# Changes to a nanobody against a bacterial transcobalamin-like C-terminal domain-containing protein

Target, transcobalamin-like C-terminal domain-containing protein: MDLVTVQITGGPSTSVAWTQGMNVQQAMELAYVAINNSQQFTYALQYYGSYGYLVMMINETYDSFFSSSAPYWYWELLVNGQPSSLGIDSEILNPGDEVTFQFSQYSANLHSKSSLQVKFDNQLKRD

Starting nanobody, numbered sequentially along the chain: QVQLQESGGGLVQPGGSLRLSCAASGTFLVYSVLGWYRQAPGKERELVASILLDILRTYAESVEGRFTISRDNVKNTLYLQMNSLKPEDTAMYYCRDYTTGSWGQGTQVTVSS

Backbone model:
């Protein structure tokens, strides 16, 4: 049986049946059903037009894009450890793929007008 | 590897407008911070504007209200609309994808009476 893994860094991890043409959103729906406990796994999506659907909340932890100040936290999508260029509704999965959501941040320096040569990549590492 | 290519620069009179484009050879990551920098002769490269998705935009004080950064995810292109141009806006303009650290080769903007 072909499987994909849906995992939350620091949270639950579950494997679900893979089917041809499956995207990340469908895998999340199956993971929700398989876990069968909204106190352990629940999520909310935000529509961003041409970006598609992105995860705004997992387990009552919300992204902060609509906050008035930095740092900006967000639910980063990784597929096999690599950041995705697609919304969850467009990222197509292969058998054995590992889907990871991690709560990542943009550094405060991203938000400031900077003469300091802001270094964003150091701020995207897991904390 | 993502390559960035700027275009749309040129010679313009004060008060004029230009629209810069930055095309990528691959797809920008959804959560990439993208930006425009500029470097005038004898000066350090400075941040002009940055964007995340279509919701968070920052601008240098010297360009706020005159420049608008935008991103077209379908065309995989970053834009800088520059209005009310001044001689001090004369510089080489570069786009950058902060997530990959990539830079473009630049496009020259010259504002001259």
């Amino acid at each position: 049986m072909d499987l994909v893994t849906v995992q939350i860094t620091g949270g639950p991890s579950t494997s679900v049946a893979w089917t041809q043409g499956m995207n990340v959103q469908q895998a999340m729906e199956l993971a929700y059903v398989a876990i069968n406990n909204s106190q352990q796994f629940t999520y909310a999506l935000q529509y961003y037009g041409s970006y598609g659907y992105l995860v705004m909340m997992i387990n009552e932890t919300y992204d902060s894009f609509f906050s008035s100040s930095a740092p900006y936290w967000y639910w980063e999508l990784l597929v096999n450890g690599q950041p995705s260029s697609l919304g969850i509704d467009s990222e197509i999965l292969n058998p054995g793929d590992e889907v990871t959501f991690q709560f990542s941040q943009y550094s405060a320096n991203l938000h400031s007008k900077s003469s300091l040569q802001v270094k964003f990549d150091n701020q995207l590492k897991r904390d | 590897q993502v390559q960035l290519q700027e275009s749309g620069g040129g010679l313009v009179q004060p008060g004029g407008s230009l629209r810069l484009s930055c095309a990528a050879s691959g797809t920008f990551l959804v959560y990439s911070v993208l930006g425009w920098y500029r470097q005038a002769p004898g000066k350090e490269r400075e941040l002009v504007a940055s964007i995340l998705l279509d919701i968070l935009r920052t601008y240098a004080e010297s360009v706020e209200g005159r420049f608008t950064i935008s991103r077209d995810n379908v065309k995989n292109t970053l834009y800088l609309q520059m209005n009310s141009l001044k001689p001090e806006d004369t510089a080489m303009y570069y786009c950058r994808d902060y997530t990959t650290g990539s830079w473009g080769q630049g496009t020259q903007v010259t504002v001259s009476s």

Every structure and outcome here was computed, and none was measured in an assay.

## Variant 1: Leu29 to Asp, Tyr31 to Arg, Leu53 to Tyr, Tyr98 to Trp

Following these changes, the binder was predicted to bind less tightly than the starting design, which remained the reference (the best design so far). Binder Tyr31 had lain against target Leu54, Phe65 and Tyr74, and binder Leu29 against target Pro83 and Ser85. Charged side chains may have suited these largely nonpolar contacts poorly, but no reliable pose emerged to show it.

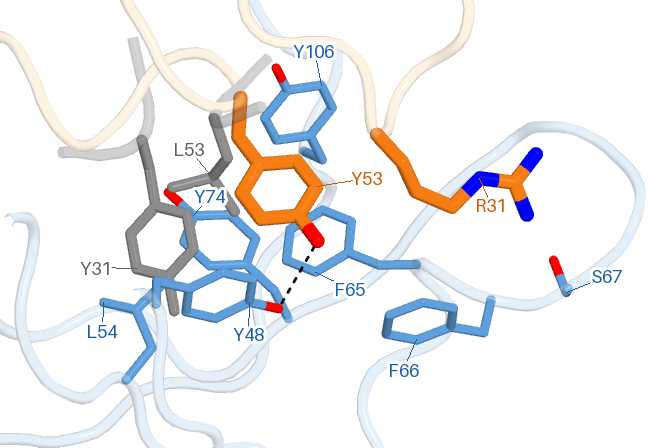
Binder Leu53 to Tyr and Tyr31 to Arg, with old side chains in gray, new ones in orange, and target residues including Tyr48, Leu54, Phe65 and Tyr74 in blue. Only one of the repeated predictions is pictured each time, with dashes for its possible hydrogen bonds; the text goes by what most predictions agree on, which may be fewer bonds.

## Variant 2: Leu52 to Phe, Leu53 to Val, Asp54 to Asn, Ile55 to Pro

This variant was predicted to bind far worse and could not be placed with confidence. In the reference, binder Leu53 had reached target Tyr48, Tyr51, Leu54 and Phe65, while binder Ile55 met target Tyr48 and Phe65. The shorter valine may have underfilled this aromatic patch, or proline may have bent CDR2 out of shape.

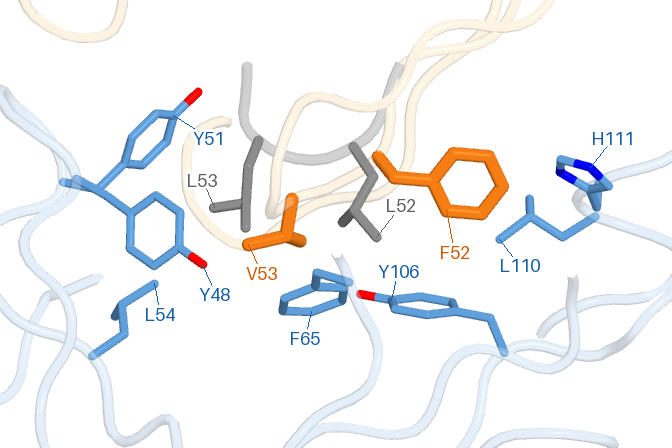
Binder Leu52 to Phe and Leu53 to Val, overlaid on the reference pose, with target Tyr48, Tyr51, Phe65 and Tyr106.

## Variant 3: Tyr31 to Phe, Asp54 to Asn, Tyr59 to Trp, Tyr98 to Asp

The variant was expected to associate about as readily as the reference and was not adopted. Binder Phe31 kept the tyrosine's packing and its backbone hydrogen bond to target Tyr106, suggesting that the hydroxyl mattered little in this arrangement. Binder Asn54 still met target Tyr51, and binder Trp59 made no lasting contact. A shift in pose brought binder Asp98 to target His111 and binder Leu56 to target Phe65.

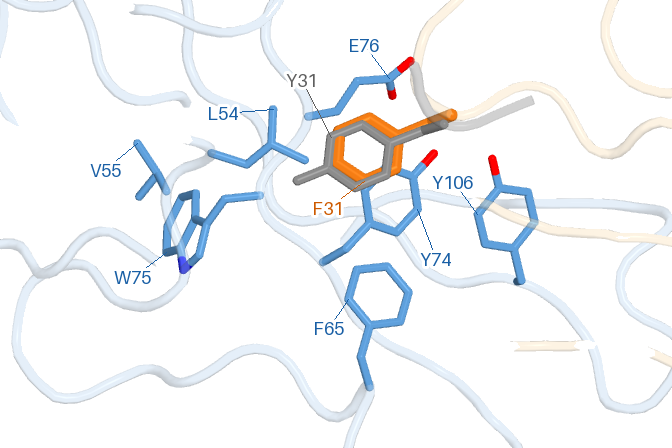
Binder Tyr31 to Phe, with target Leu54, Phe65, Tyr74 and Tyr106.

## Variant 4: Leu29 to Ala, Val30 to Ile, Asp54 to Pro, Tyr98 to Asp

The predicted binding outcome was a gain, and all four changes entered the reference. In CDR1, Ile30 kept valine's contacts with target Leu54, Ser85 and Leu86, reached target Tyr51, and formed a backbone-to-backbone hydrogen bond with target Ser84. Binder Ala29 only grazed the loop that leucine had rested on, while binder Thr27 exchanged packing for a hydrogen bond at target Ser85.

In CDR2, Pro54 covered target Tyr48 as well as Tyr51. More nonpolar surface around these rings plausibly helped, although no change was isolated.

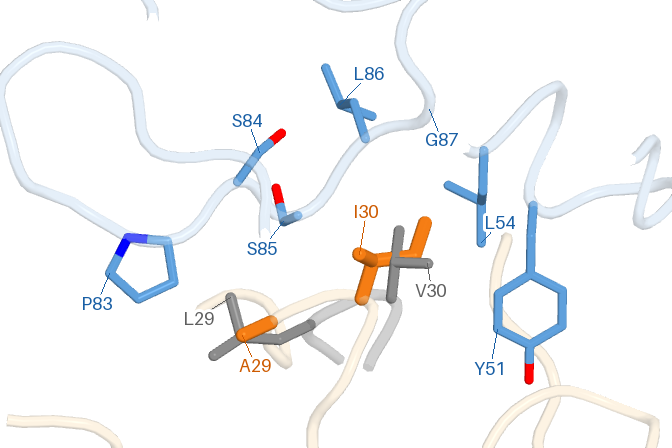
Binder Val30 to Ile and Leu29 to Ala, with target Tyr51, Leu54, Ser84, Ser85 and Leu86.

## Variant 5: Val33 to Thr, Leu52 to Phe, Arg57 to Ile, Thr58 to Arg

Computed binding was better than that of the reference, and all four changes were carried forward. Binder Phe52 retained target Phe65 and Tyr106 and added Tyr74, so the larger ring may have filled this aromatic cluster more fully. Binder Thr33 made lighter contact than valine had, binder Ile57 had no steady partner, and binder Arg58 brushed target Leu110.

As the pose shifted, binder Tyr31 left target Phe65 and hydrogen-bonded to the backbone of target Trp75. Framework Tyr37 of the binder gained packing with target His111 and a hydrogen bond to its backbone. Any of these could have contributed.

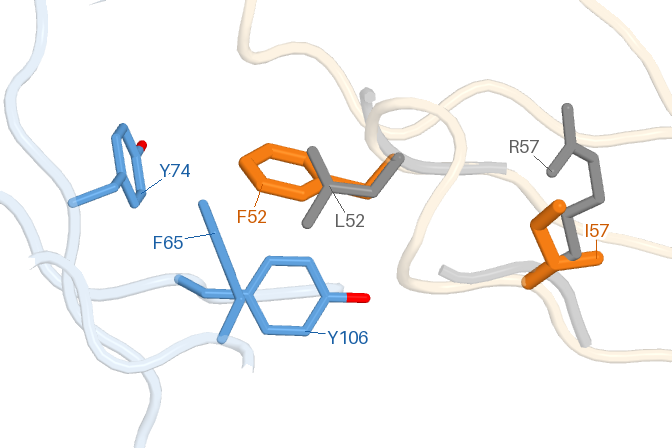
Binder Leu52 to Phe and Arg57 to Ile, with the old binder overlaid on the new pose beside target Phe65, Tyr74 and Tyr106.

## Variant 6: Tyr31 to Asn, Leu53 to Met, Asp98 to Tyr, Gly101 to Val

These changes produced much looser predicted binding, with no dependable pose. Binder Tyr31 had lain along target Tyr74 and Glu76 while bonding to the backbone between them. Asparagine was probably too short to do both, and a flexible methionine may have fitted less well where binder Leu53 had sat.

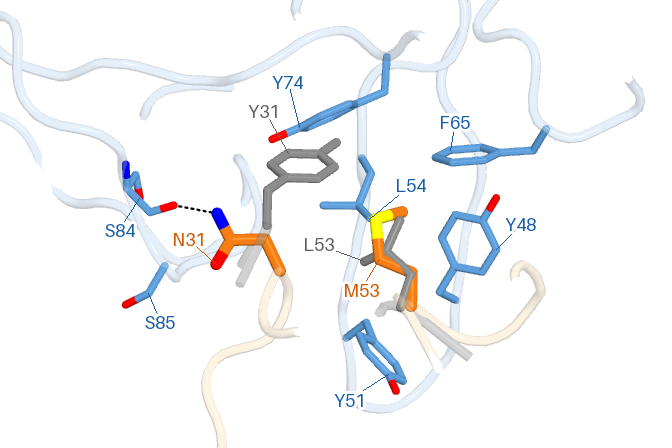
Binder Tyr31 to Asn and Leu53 to Met, with target Tyr48, Tyr51, Phe65 and Tyr74.

## Variant 7: Ile30 to Leu, Ile55 to Met, Leu56 to Phe, Arg96 to Gly

After these changes, the binder was expected to hold the target far less tightly. Binder Leu30 lost target Leu54 and the backbone bond to target Ser84, hinting that branching mattered as well as size. Binder Met55 traded target Phe65 for Tyr48, and binder Phe56 left target Tyr72 and Tyr106 for Leu110 and His111. Binder Gly96 gave up arginine's contacts with target Asn109 and His111, and binder Tyr37 also released that histidine.

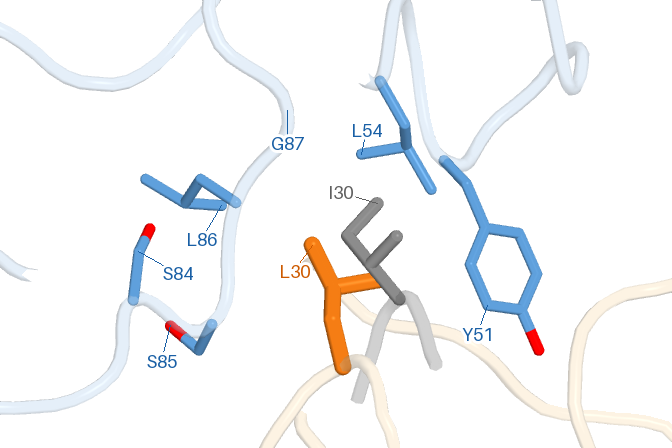
Binder Ile30 to Leu, with target Tyr51, Leu54, Ser84 and Leu86.

## Variant 8: Ile30 to Val, Thr33 to Ser, Phe52 to Tyr, Leu53 to Tyr

This variant bound far worse in the prediction, and its placement was uncertain. Binder Phe52 and Leu53 had sat among the target's aromatic rings, where added hydroxyls and bulk might have been hard to accommodate. Valine also removed a methyl group from the binder position that had reached target Tyr51.

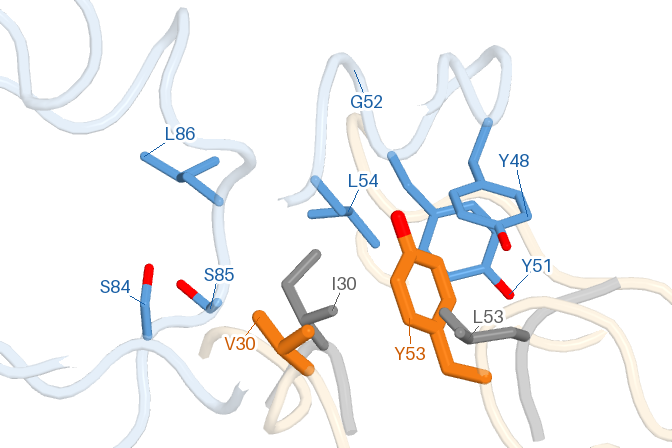
Binder Ile30 to Val and Leu53 to Tyr, overlaid on the reference pose, with target Tyr48, Tyr51, Leu54 and Leu86.

## Variant 9: Thr27 to Leu, Phe52 to Lys, Leu53 to Ile, Pro54 to Phe

The variant was modelled as associating much less readily, in a different pose. Binder Lys52 moved to target Tyr48 and Tyr51, while binder Phe54 took over the cluster of target Phe65, Tyr74 and Tyr106. The exchange suggested that this cluster preferred a ring to a charge. Binder Ile53 lost target Tyr51 and Leu54, and binder Leu27 lacked threonine's hydrogen bond to target Ser85.

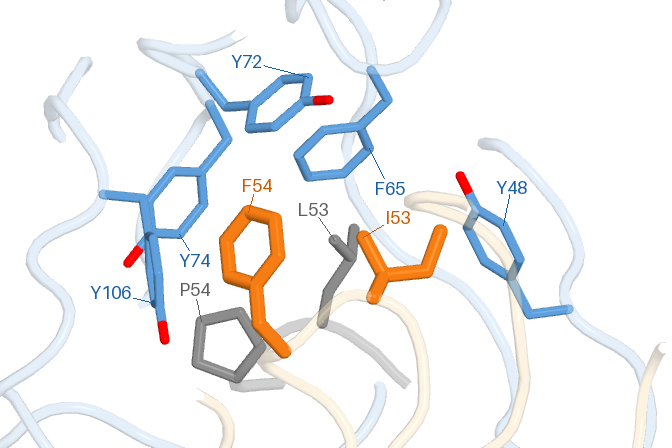
Binder Pro54 to Phe and Leu53 to Ile, with the old binder overlaid on the new pose beside target Tyr48, Phe65, Tyr74 and Tyr106.

## Variant 10: Phe28 to Leu, Ile30 to Val, Tyr31 to His, Phe52 to Ile

Against the reference, the computed binding outcome was a loss. Binder Ile52 held only target Tyr106, and binder Val30 no longer reached target Leu86. Binder His31 stayed on target Tyr74 but lost the bond to target Trp75, instead meeting target Phe65 and bonding through its own backbone to target Tyr106. Binder Leu28 remained peripheral. The smaller side chains appeared to fill the site less completely.

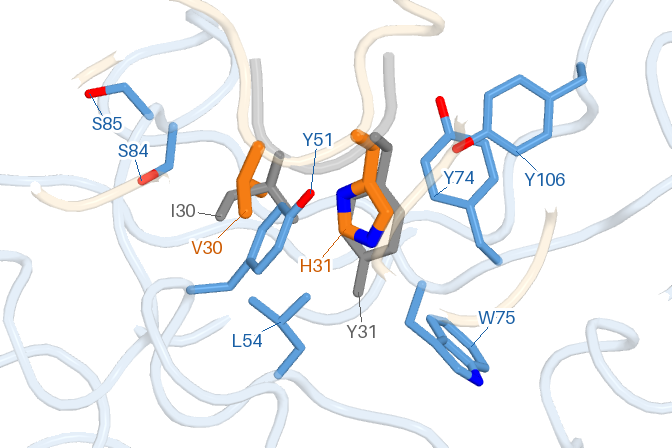
Binder Ile30 to Val and Tyr31 to His, with target Tyr51, Tyr74, Trp75 and Tyr106.

## Variant 11: Phe28 to Tyr, Ser50 to Arg, Leu53 to Trp, Arg96 to Tyr

Predicted binding fell far below that of the reference, and no trustworthy pose was found. Tryptophan may have been too large for the space binder Leu53 had occupied among target Tyr48, Tyr51, Leu54 and Phe65. Replacing binder Arg96 also removed a hydrogen-bond donor to the backbone of target Asn109.

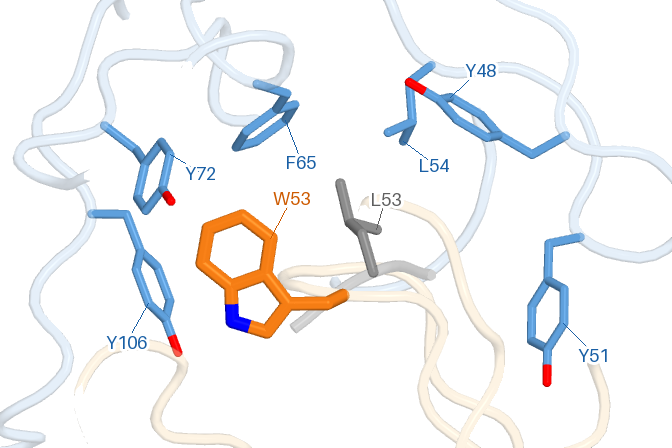
Binder Leu53 to Trp, with target Tyr48, Tyr51, Leu54 and Phe65.

## Variant 12: Ile30 to Val, Thr33 to Val, Phe52 to Ile, Asp98 to Glu

Together these changes gave looser modelled binding. Binder Val30 lost target Tyr51, binder Ile52 lost target Tyr74, and binder Glu98 left target Asn109. Binder Val33 regained target Tyr106 and Leu110, but the hydrogen bonds to the backbones of target Trp75 and His111 disappeared. The interface seemed to have slid back toward its starting arrangement.

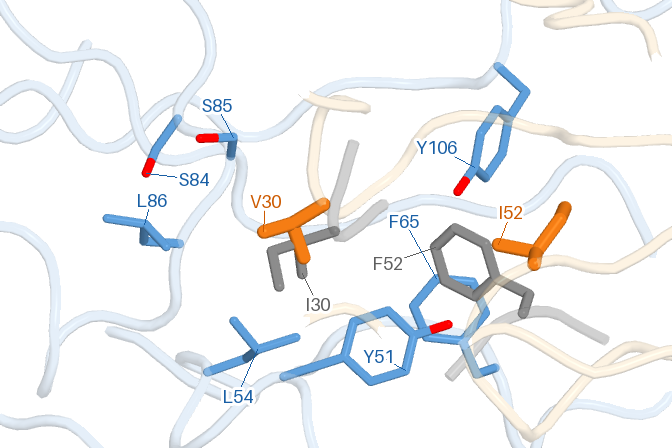
Binder Ile30 to Val and Phe52 to Ile, with target Tyr51, Leu54, Phe65 and Tyr106.

## Variant 13: Ile30 to Val, Phe52 to Ile, Pro54 to Asn, Asp98 to Glu

With these changes, the binder was predicted to bind far less tightly and had no settled pose. Three were shared with the milder variant 12, which cast suspicion on replacing binder Pro54, the partner of target Tyr48 and Tyr51. This was tentative, since the two variants also differed at binder position 33, and asparagine had been tolerated in place of aspartate in variant 3.

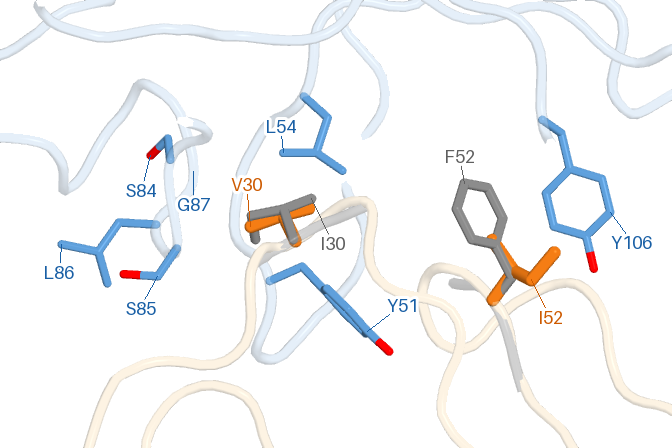
Binder Ile30 to Val and Phe52 to Ile, overlaid on the reference pose, with target Tyr51, Leu54, Leu86 and Tyr106.

## Variant 14: Ile30 to Val, Phe52 to Leu, Pro54 to Asp, Asp98 to Tyr

This variant was expected to bind far worse. Each change restored a starting residue, and binder Val30, Leu52 and Asp54 lost target Tyr51, Tyr74 and Tyr48, respectively. Binder Tyr98 met target Leu110 in place of Asn109, and binder Tyr37 came away from target His111. The result supported the idea that broad coverage of the target's rings mattered.

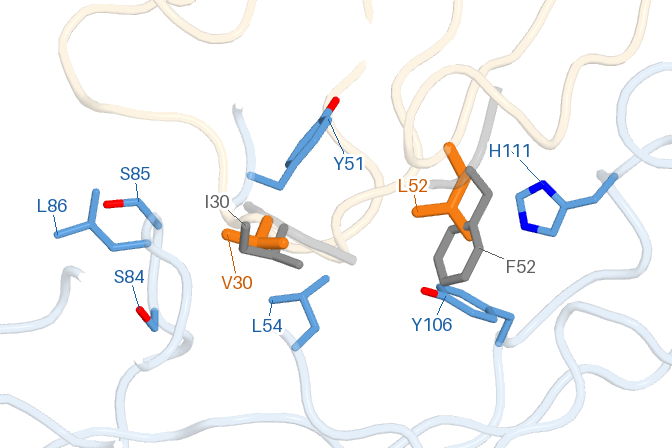
Binder Ile30 to Val and Phe52 to Leu, with target Tyr51, Leu54, Tyr106 and His111.

## Variant 15: Tyr31 to His, Ile55 to Glu, Leu56 to Ile, Asp98 to Asn

The variant was predicted to associate far less readily. Binder Ile55 had rested on target Phe65 and Phe66, whereas glutamate found no stable partner, probably because a carboxylate favors water over phenyl rings. Binder Ile56 kept only target Phe65, binder His31 kept only target Tyr74, and binder Asn98 lost target Asn109.

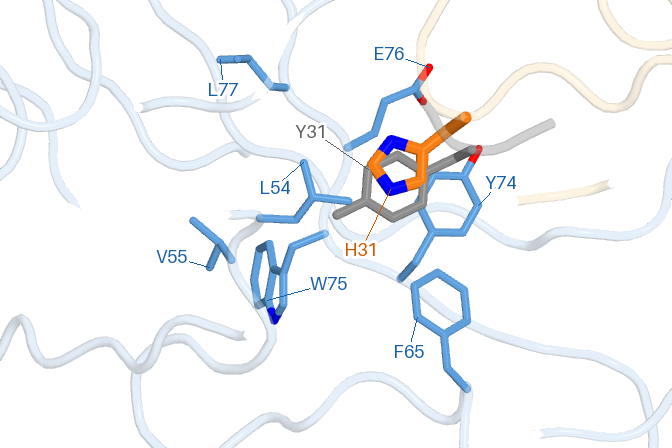
Binder Tyr31 to His, with target Tyr74, Trp75 and Glu76.

## Variant 16: Tyr31 to Glu, Leu53 to Met, Arg58 to Leu, Gly101 to Val

The expected outcome for binding was a large loss, with the pose unresolved. Glutamate put a negative charge where binder Tyr31 had touched target Glu76, so repulsion was plausible. However, Leu53 to Met and Gly101 to Val had also appeared in variant 6 and could have contributed to both results.

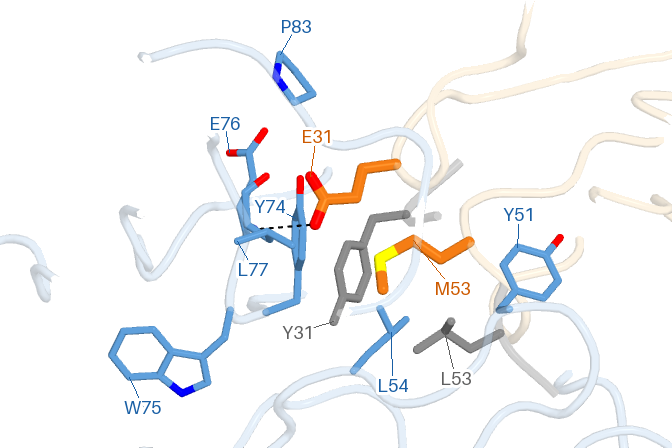
Binder Tyr31 to Glu and Leu53 to Met, with target Tyr51, Leu54, Tyr74 and Glu76.

## Variant 17: Thr27 to Leu, Ala29 to Phe, Ile30 to Arg, Pro54 to Ile

Computed binding was much poorer than that of the reference, and the binder could not be reliably positioned. Arginine brought length and charge to the place where binder Ile30 had nestled against target Tyr51, Leu54 and Leu86, a likely mismatch. Binder Leu27 also lacked a hydroxyl to offer target Ser85.

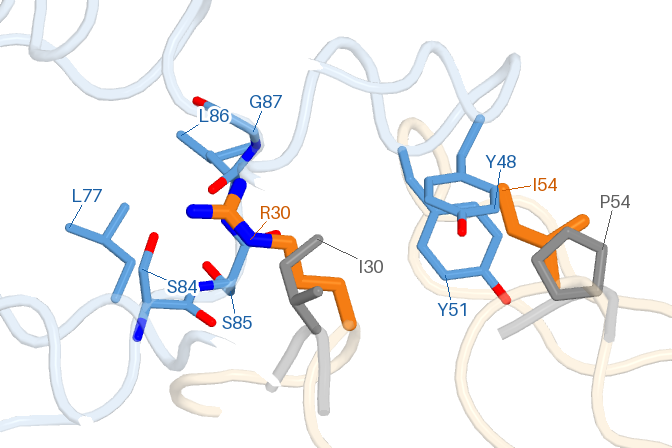
Binder Ile30 to Arg and Pro54 to Ile, overlaid on the reference pose, with target Tyr48, Tyr51, Ser85 and Leu86.

## Variant 18: Ile30 to Tyr, Tyr31 to Lys, Thr33 to Glu, Phe52 to Ile

This combination produced far looser predicted binding and no convincing pose. It removed binder Tyr31 and Phe52, both of the rings that had met target Tyr74. Tyrosine at binder position 30 may also have crowded the target loop from Ser84 to Leu86, but these effects could not be separated.

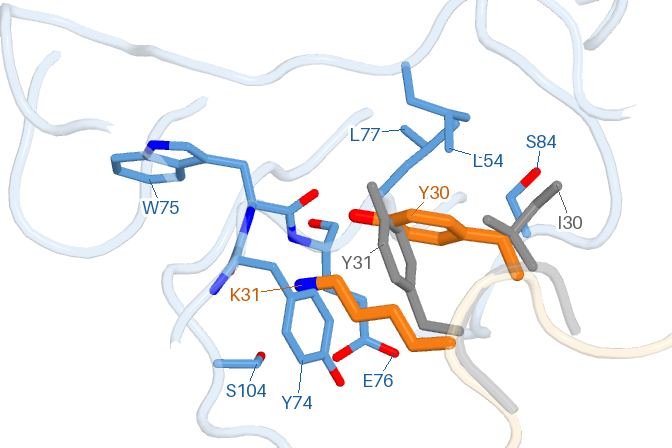
Binder Ile30 to Tyr and Tyr31 to Lys, overlaid on the reference pose, with target Leu54, Tyr74, Glu76 and Ser84.

## Variant 19: Ala29 to Pro, Ser32 to Ala, Pro54 to Asp, Ile57 to Lys

Following these changes, the binder was expected to bind much less tightly, and its pose was uncertain. Of the replaced residues, only binder Pro54 had made firm contact, with target Tyr48 and Tyr51. Losing that packing or constraining CDR1 with a new proline might have been responsible, but the contacts did not settle the cause.

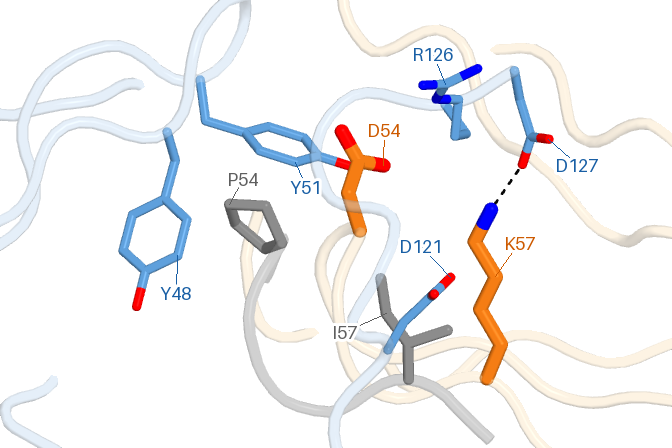
Binder Pro54 to Asp and Ile57 to Lys, with target Tyr48, Tyr51 and Arg126.

## The final design and what the target favored

Variant 5 was the best overall, with a confidently modelled interface and far better predicted binding than the start. It carried Leu29 to Ala, Val30 to Ile, Asp54 to Pro and Tyr98 to Asp from variant 4, together with Val33 to Thr, Leu52 to Phe, Arg57 to Ile and Thr58 to Arg.

Final sequence: QVQLQESGGGLVQPGGSLRLSCAASGTFAIYSTLGWYRQAPGKERELVASIFLPILIRYAESVEGRFTISRDNVKNTLYLQMNSLKPEDTAMYYCRDDTTGSWGQGTQVTVSS

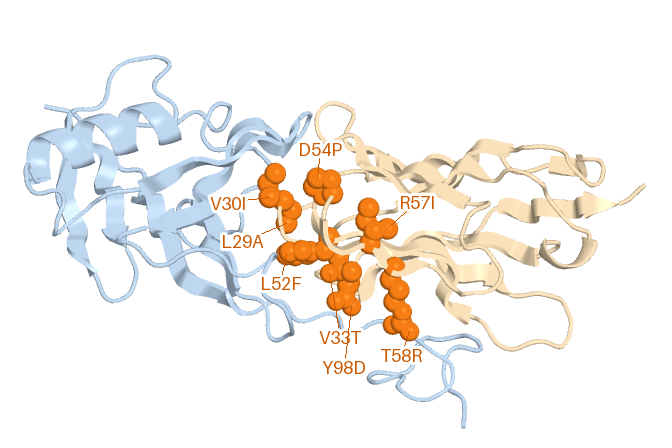
The final complex, with the target in pale blue, the binder in pale orange, and side chains that differ from the start as orange spheres.

The predictions favored a nonpolar CDR2 spread across the target's aromatic surface. That meant phenylalanine at binder position 52 for target Phe65, Tyr74 and Tyr106, leucine at 53 and proline at 54 for target Tyr48 and Tyr51, and aliphatic side chains at 55 and 56 around target Phe65. In CDR1 they favored isoleucine at 30, between target Tyr51 and Leu86, and tyrosine at 31, able to lie on target Tyr74 and bond to the backbone of target Trp75. Polar residues completed the interface, with binder Thr27 at target Ser85 and binder Tyr37, Arg96 and Asp98 along the target loop from Asn109 to His111.

Because changes always came in groups, each preference was an inference. The predictions went against variants that put a charge at binder position 30, 31, 52 or 55, shrank Ile30 or Phe52, or replaced Leu53, Pro54 or Arg96.